Mutations in an antibody Fv modelled against a PIN domain-containing protein

The target is a PIN domain-containing protein from Verrucomicrobiota, possibly a single domain of it.

Target sequence: MVCVIDTNVLLSGLRSRQGASFQLIEHASRGRLVPVVTVPLVLEYEDVLSRPGLLPHLTASDIRGFIDWWVSMAQVHAIHLLWRPHLPDPKDDMMLEAALAAGSCTIVTFNLRHFRGSRSLGITAITPQTCLQKILHRL

Starting Fv, numbered sequentially along each chain: VH: EVQLVESGGGLVKPGGSLKLSCAASGFTFSSKVYSWVRQTPEKRLEWVAMILVFLGEEYYPDSVKGRFTISRDNAKNTLYLQMSSLRSEDTAMYYCARYKSGGTLAYWGQGTLVTVSA VL: DIQMTQSPASQSASLGESVTITCLASQTVNDKLAWYQQKPGKSPQLLIYAADKLYDGVPSRFSGSGSGTKFSFKISSLQAEDFVSYYCQQYKAIPGTFGGGTKLEIK

Backbone model:
Amino acid sequence: MVCVIDTNVLLSGLRSRQGASFQLIEHASRGRLVPVVTVPLVLEYEDVLSRPGLLPHLTASDIRGFIDWWVSMAQVHAIHLLWRPHLPDPKDDMMLEAALAAGSCTIVTFNLRHFRGSRSLGITAITPQTCLQKILHRL
Amino acid sequence: EVQLVESGGGLVKPGGSLKLSCAASGFTFSSKVYSWVRQTPEKRLEWVAMILVFLGEEYYPDSVKGRFTISRDNAKNTLYLQMSSLRSEDTAMYYCARYKSGGTLAYWGQGTLVTVSA
Amino acid sequence: DIQMTQSPASQSASLGESVTITCLASQTVNDKLAWYQQKPGKSPQLLIYAADKLYDGVPSRFSGSGSGTKFSFKISSLQAEDFVSYYCQQYKAIPGTFGGGTKLEIK
Repeated sequence: MVCVIDTNVLLSGLRSRQGASFQLIEHASRGRLVPVVTVPLVLEYEDVLSRPGLLPHLTASDIRGFIDWWVSMAQVHAIHLLWRPHLPDPKDDMMLEAALAAGSCTIVTFNLRHFRGSRSLGITAITPQTCLQKILHRL
Repeated sequence: EVQLVESGGGLVKPGGSLKLSCAASGFTFSSKVYSWVRQTPEKRLEWVAMILVFLGEEYYPDSVKGRFTISRDNAKNTLYLQMSSLRSEDTAMYYCARYKSGGTLAYWGQGTLVTVSA
Repeated sequence: DIQMTQSPASQSASLGESVTITCLASQTVNDKLAWYQQKPGKSPQLLIYAADKLYDGVPSRFSGSGSGTKFSFKISSLQAEDFVSYYCQQYKAIPGTFGGGTKLEIK
């Protein structure tokens, strides 16, 4: 399954092994989930995941190692568009831009309503739980 | 100047144990992803262990699961492979290897030979 | 596990010729395919990653192509030092599996 992963989904999965977000991250190691990233999105991941107190069990080196590994598993796309979607949250624009660069793939997020307008661009948003159910159904 | 140097190989009887070490230098050890890869006498390359510390996950193929353990010591810049219940089919040259950022295994040590025979 | 079938197992060729080696994956690996060279008595050396990207310092006579399940590795204008062994590896999924290898021999 090819998808753009919201930063907060990665954060949730790294904070707790008990949930859909962690299982999705682990499914990337099995090749069942193929992340989509761009340079802006990777920089957002580094900024958010490195904030003090969010991941107290991981060192800065562990977080860099995670991001390096995530990028190694991902499809990496360049941003060529000057036009930007105007979503209320600027980080949501980065995820929409990444999904467009990949040919309109799925966005995995907790914040479905932030992406209601993206369906006109051929882009669907789903929760981590829904994404996990789709992966497990194919098994 | 990236260097990975394996040590701890040798001759061991079936059922025995060995602990391999991989000393790293020339880069920040703790920020990288590592694997152990072995090459059999038939020249087949086989992945045998990987650690993803940020997930708390260790990965092993079924052929070594339960017998091999990968670990690291960041203070010593050293990766380890603890091998137990060794079998003749574990005879191989053992390499430690480091992932290139955004890619795959780009940096390899020289290897250490493990021979399992009676 | 994703199985990698590499062919041929051995190949004879002359200096200045071109050769092509193939790898087939049992399921899609997208572009997560690498090619390695191994000289006798040495560890493997990365030549190509992401199916078609040359690793730093690799001569341009080496090239890779393909995606999904079928991949090719080509050496153009063979040099004397190229008559060694080559391996493919998928790294889409753990375990990152290797092809069986190809030994390239001079005629």

All structures and effects on binding described here are computed predictions, not laboratory measurements.

Step 1 introduces heavy G56F in CDR-H2, where the glycine only grazes target R17. Applied to the starting design, which serves as the baseline, G56F is predicted to strongly disfavor binding. The variant cannot be placed reliably on the target. The loop may need the backbone freedom of glycine, or may lack room for a ring. The baseline is unchanged.

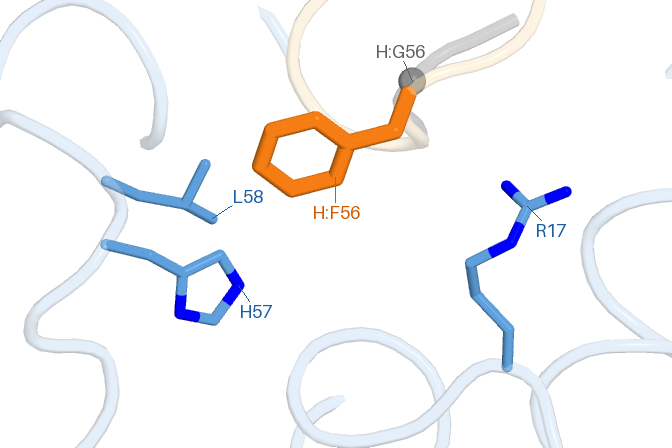
Heavy G56F with target R17, H57 and L58, showing the old side chain in gray, the new one in orange and target residues in blue. Dashes in these pictures mark polar contacts in a single prediction; the text goes by what most predictions agree on, which may be fewer bonds.

Step 2 tests heavy F54N, replacing a CDR-H2 ring that lies against target G65, F66 and W69. The binder with F54N is predicted to underperform the baseline by a wide margin, and its position on the target becomes uncertain. A small polar amide is probably a poor cover for this nonpolar helical surface. Heavy F54 stays.

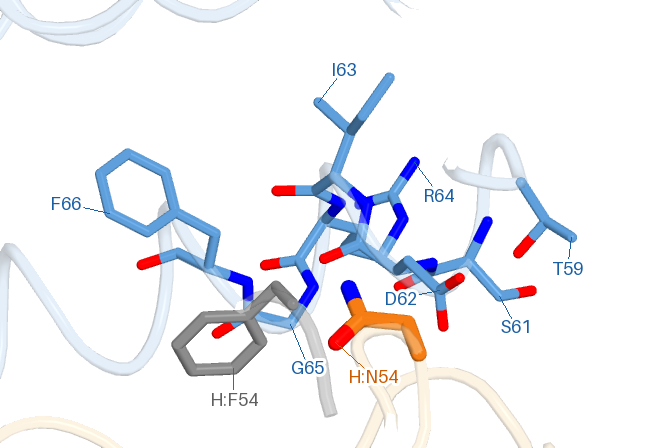
Heavy F54N overlaid on the baseline pose, near target D62, G65 and F66.

Step 3 makes light Y91F in CDR-L3, where the tyrosine has marginal contact with target S72 and M73. The computed verdict on Y91F is sharply reduced binding, with no dependable model of the complex. Only a hydroxyl is removed, and the sparse contacts do not explain so large an effect. The tyrosine is kept.

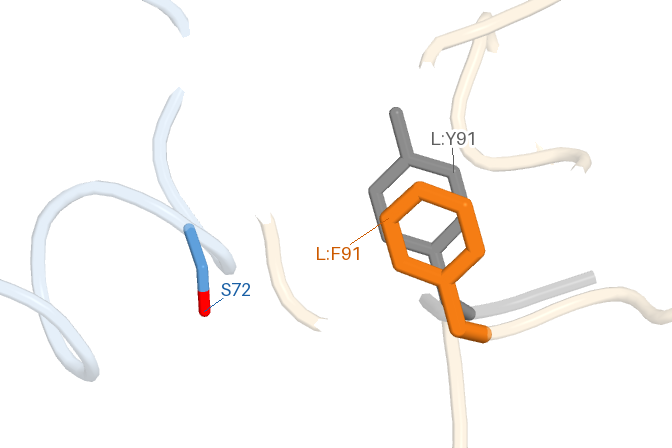
Light Y91F beside target S72.

Step 4 tries heavy F54I at the ring that rests on target G65, F66 and W69. For the F54I variant, predicted affinity falls far below the baseline, and no clear binding arrangement emerges. Since isoleucine and asparagine both fare badly, hydrophobicity alone seems insufficient. A broad, flat ring may be needed to lie over target G65, which has no side chain, and reach the neighboring aromatics. The mutation is dropped.

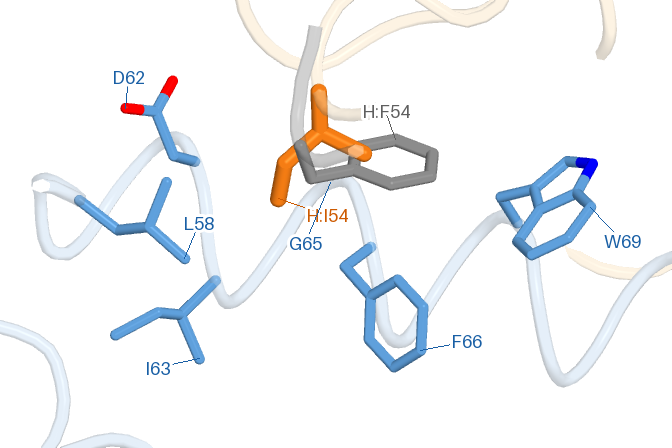
Heavy F54I with target G65, F66 and W69.

Step 5 introduces heavy S101A in CDR-H3, where the serine sits against target D68. The model suggests that S101A leaves affinity much lower than before, and it cannot settle on a placement. Alanine is similar in size but lacks the hydroxyl, which plausibly suits the acidic neighbor. The serine remains.

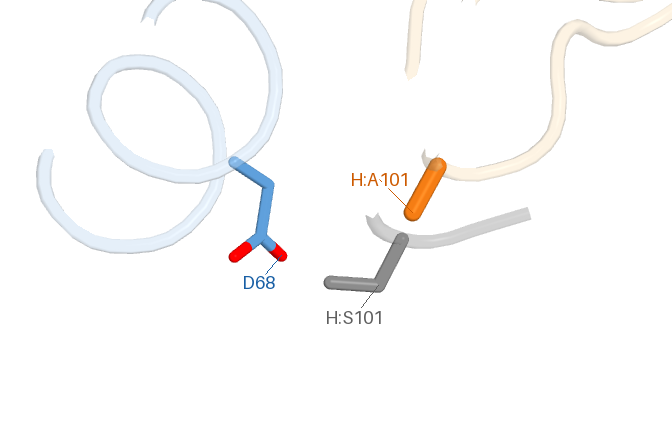
Heavy S101A next to target D68.

Step 6 makes light I94V in CDR-L3, where the isoleucine forms a backbone-to-backbone hydrogen bond with target S29. The I94V variant is expected to gain affinity for the target. Valine preserves that bond, and elsewhere heavy E57 comes into contact with target E26. The shorter side chain may let the Fv settle slightly differently, though the contacts offer no clear explanation. This variant becomes the baseline.

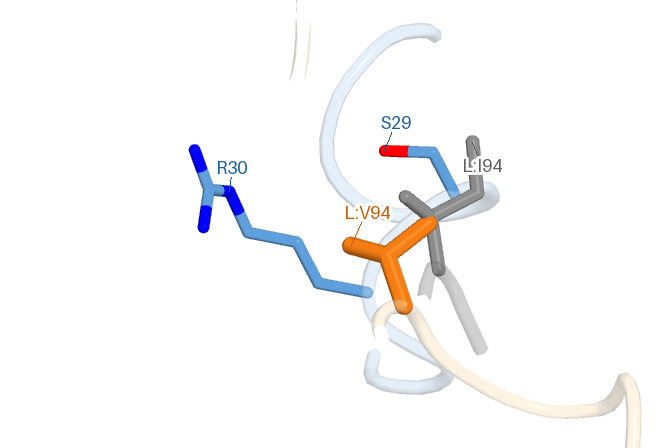
Light I94V with target S29 and R30.

Step 7 tests heavy E57N in CDR-H2. The glutamate forms a salt bridge with target R17 and touches target F22 and E26, the latter carrying the same charge. Applied to the baseline, E57N is predicted to disfavor binding. Asparagine hydrogen-bonds to target R17 and E26 and still touches F22. Nearby, heavy L55 trades target I25 and W69 for L14 and F66, while heavy K65 lies close to the like charge of target R30. Losing the salt bridge, together with these shifts, probably costs more than relieving the acid pair returns. Heavy E57 is retained.

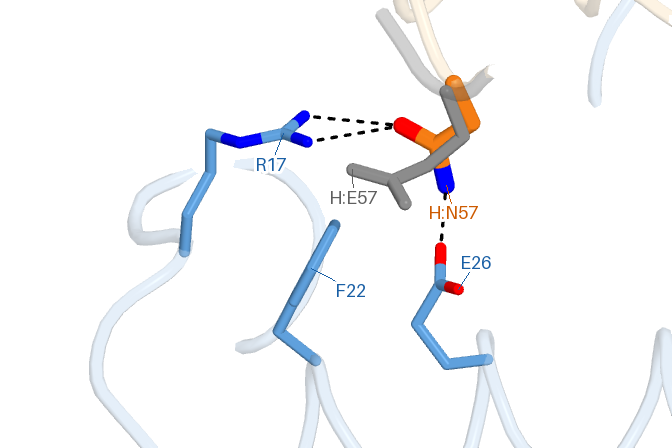
Heavy E57N among target R17, F22 and E26.

Step 8 introduces heavy T28Y in CDR-H1, where the threonine just brushes target S61. The binder with T28Y is predicted to fall well short of the baseline and has no trustworthy docked structure. A bulky ring may crowd this edge of the interface, but the slight original contact cannot establish that. The baseline stands.

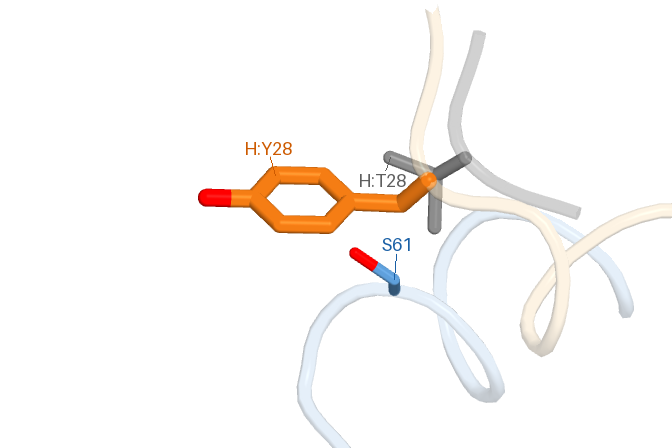
Heavy T28Y near target S61.

Step 9 makes heavy Y59T in CDR-H2, where the tyrosine lies against target E26 and S29 and hydrogen-bonds to both. The predicted verdict on Y59T is greatly reduced binding, and the complex is left ill-defined. Threonine also has a hydroxyl, but is probably too short to deliver it to these partners or replace the ring's packing. Heavy Y59 stays.

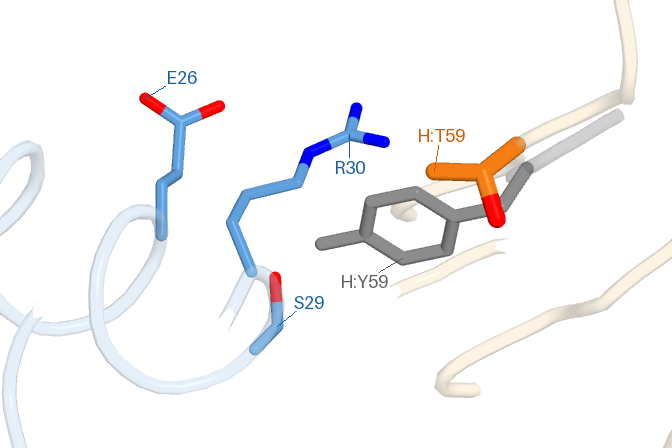
Heavy Y59T with target E26, S29 and R30.

Step 10 repeats heavy F54I, now on the baseline carrying light I94V, where the phenylalanine touches target D62 as well as G65, F66 and W69. Relative to this baseline, the variant's computed affinity falls steeply. Its placement is again unreliable, which supports a need for the aromatic ring in either background. The phenylalanine is kept.

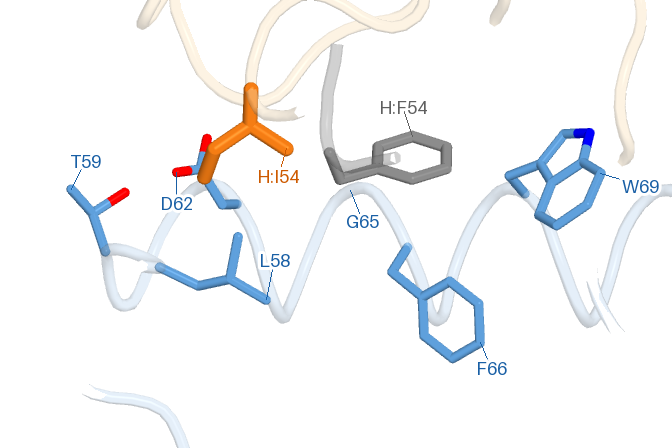
Heavy F54I overlaid on the baseline pose, with target D62, G65, F66 and W69.

Step 11 tries heavy S101L, at a serine that now both touches and hydrogen-bonds to target D68. The model suggests that S101L leaves affinity far lower than before, without a credible bound arrangement. Leucine and alanine differ in size but neither side chain can donate a hydrogen bond, so the missing hydroxyl is the likeliest shared cause. The mutation is discarded.

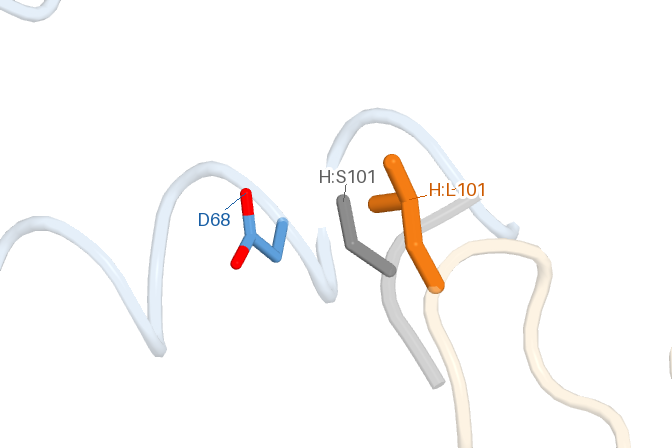
Heavy S101L beside target D68.

Step 12 introduces heavy S31G in CDR-H1, where the serine contacts target S61 and hydrogen-bonds to it. The S31G variant is predicted to gain affinity over the baseline. Glycine gives up that bond and only skims target S61, D62 and G65, but neighboring heavy S30 gains a backbone hydrogen bond to target S61. Removing the side chain may let the loop fit the helix better through its main chain. The baseline now carries this mutation along with light I94V.

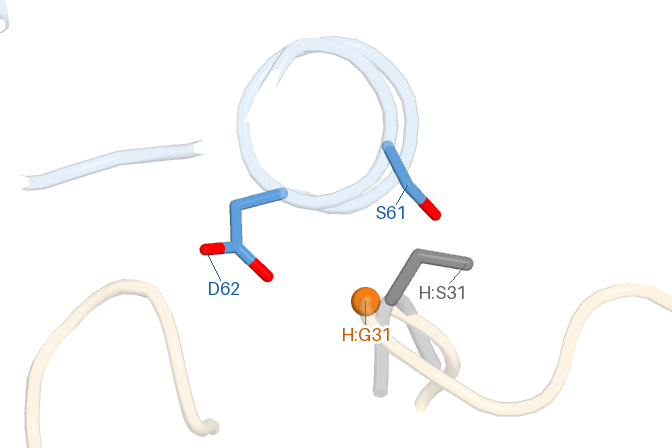
Heavy S31G with target S61 and D62.

Step 13 tests light K92F in CDR-L3, where the lysine rests against target G31. Applied to the baseline, K92F is roughly binding-neutral in the prediction. The ring keeps that contact and also reaches target V34, yet the added nonpolar contact appears to bring no net benefit. The lysine is retained.

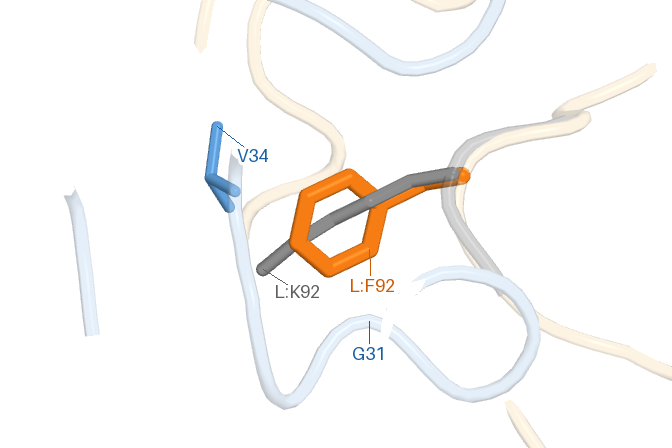
Light K92F with target G31 and V34.

Step 14 makes light K92T, replacing the same lysine next to target G31. The binder with K92T is predicted to about match the baseline. Threonine forms a backbone-to-backbone hydrogen bond with target G31. With lysine, phenylalanine and threonine performing alike, neither charge nor size seems to matter much here. The baseline is unchanged.

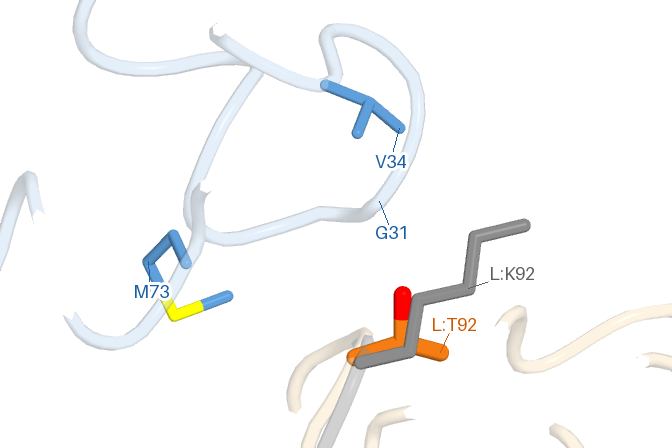
Light K92T with target G31, V34 and M73.

The best design overall combines light I94V and heavy S31G. It is predicted to bind far better than the starting Fv, and its interface is modelled with confidence.

Final sequence: VH: EVQLVESGGGLVKPGGSLKLSCAASGFTFSGKVYSWVRQTPEKRLEWVAMILVFLGEEYYPDSVKGRFTISRDNAKNTLYLQMSSLRSEDTAMYYCARYKSGGTLAYWGQGTLVTVSA VL: DIQMTQSPASQSASLGESVTITCLASQTVNDKLAWYQQKPGKSPQLLIYAADKLYDGVPSRFSGSGSGTKFSFKISSLQAEDFVSYYCQQYKAVPGTFGGGTKLEIK

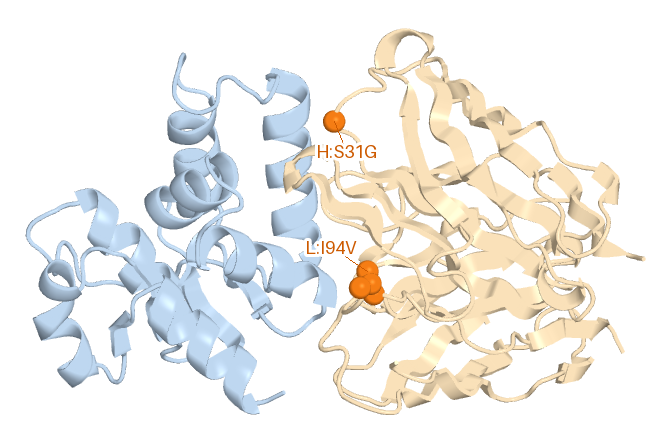
The whole final complex, with the target in pale blue, the binder in pale orange and side chains that differ from the start as orange spheres.

For this target, the predictions favor an aromatic ring at heavy 54 over target G65, F66 and W69, an acid at heavy 57 paired with target R17, a tyrosine at heavy 59 reaching target E26 and S29, and a small hydrogen-bond donor at heavy 101 facing target D68. Heavy V33, L52 and L55 add nonpolar contact with target W69, while light K32 and the backbone of heavy G102 and G103 hydrogen-bond around target S72, although none of these binder positions is varied here.

The predictions also favor trimming to glycine at heavy 31 and valine at light 94, where nearby or existing backbone bonds hold target S61 and S29. Light 92 tolerates varied side chains. They argue against bulky rings at heavy 28 and 56, asparagine or isoleucine at heavy 54, neutralizing heavy E57, shortening heavy Y59, and removing the hydroxyl of heavy S101 or light Y91.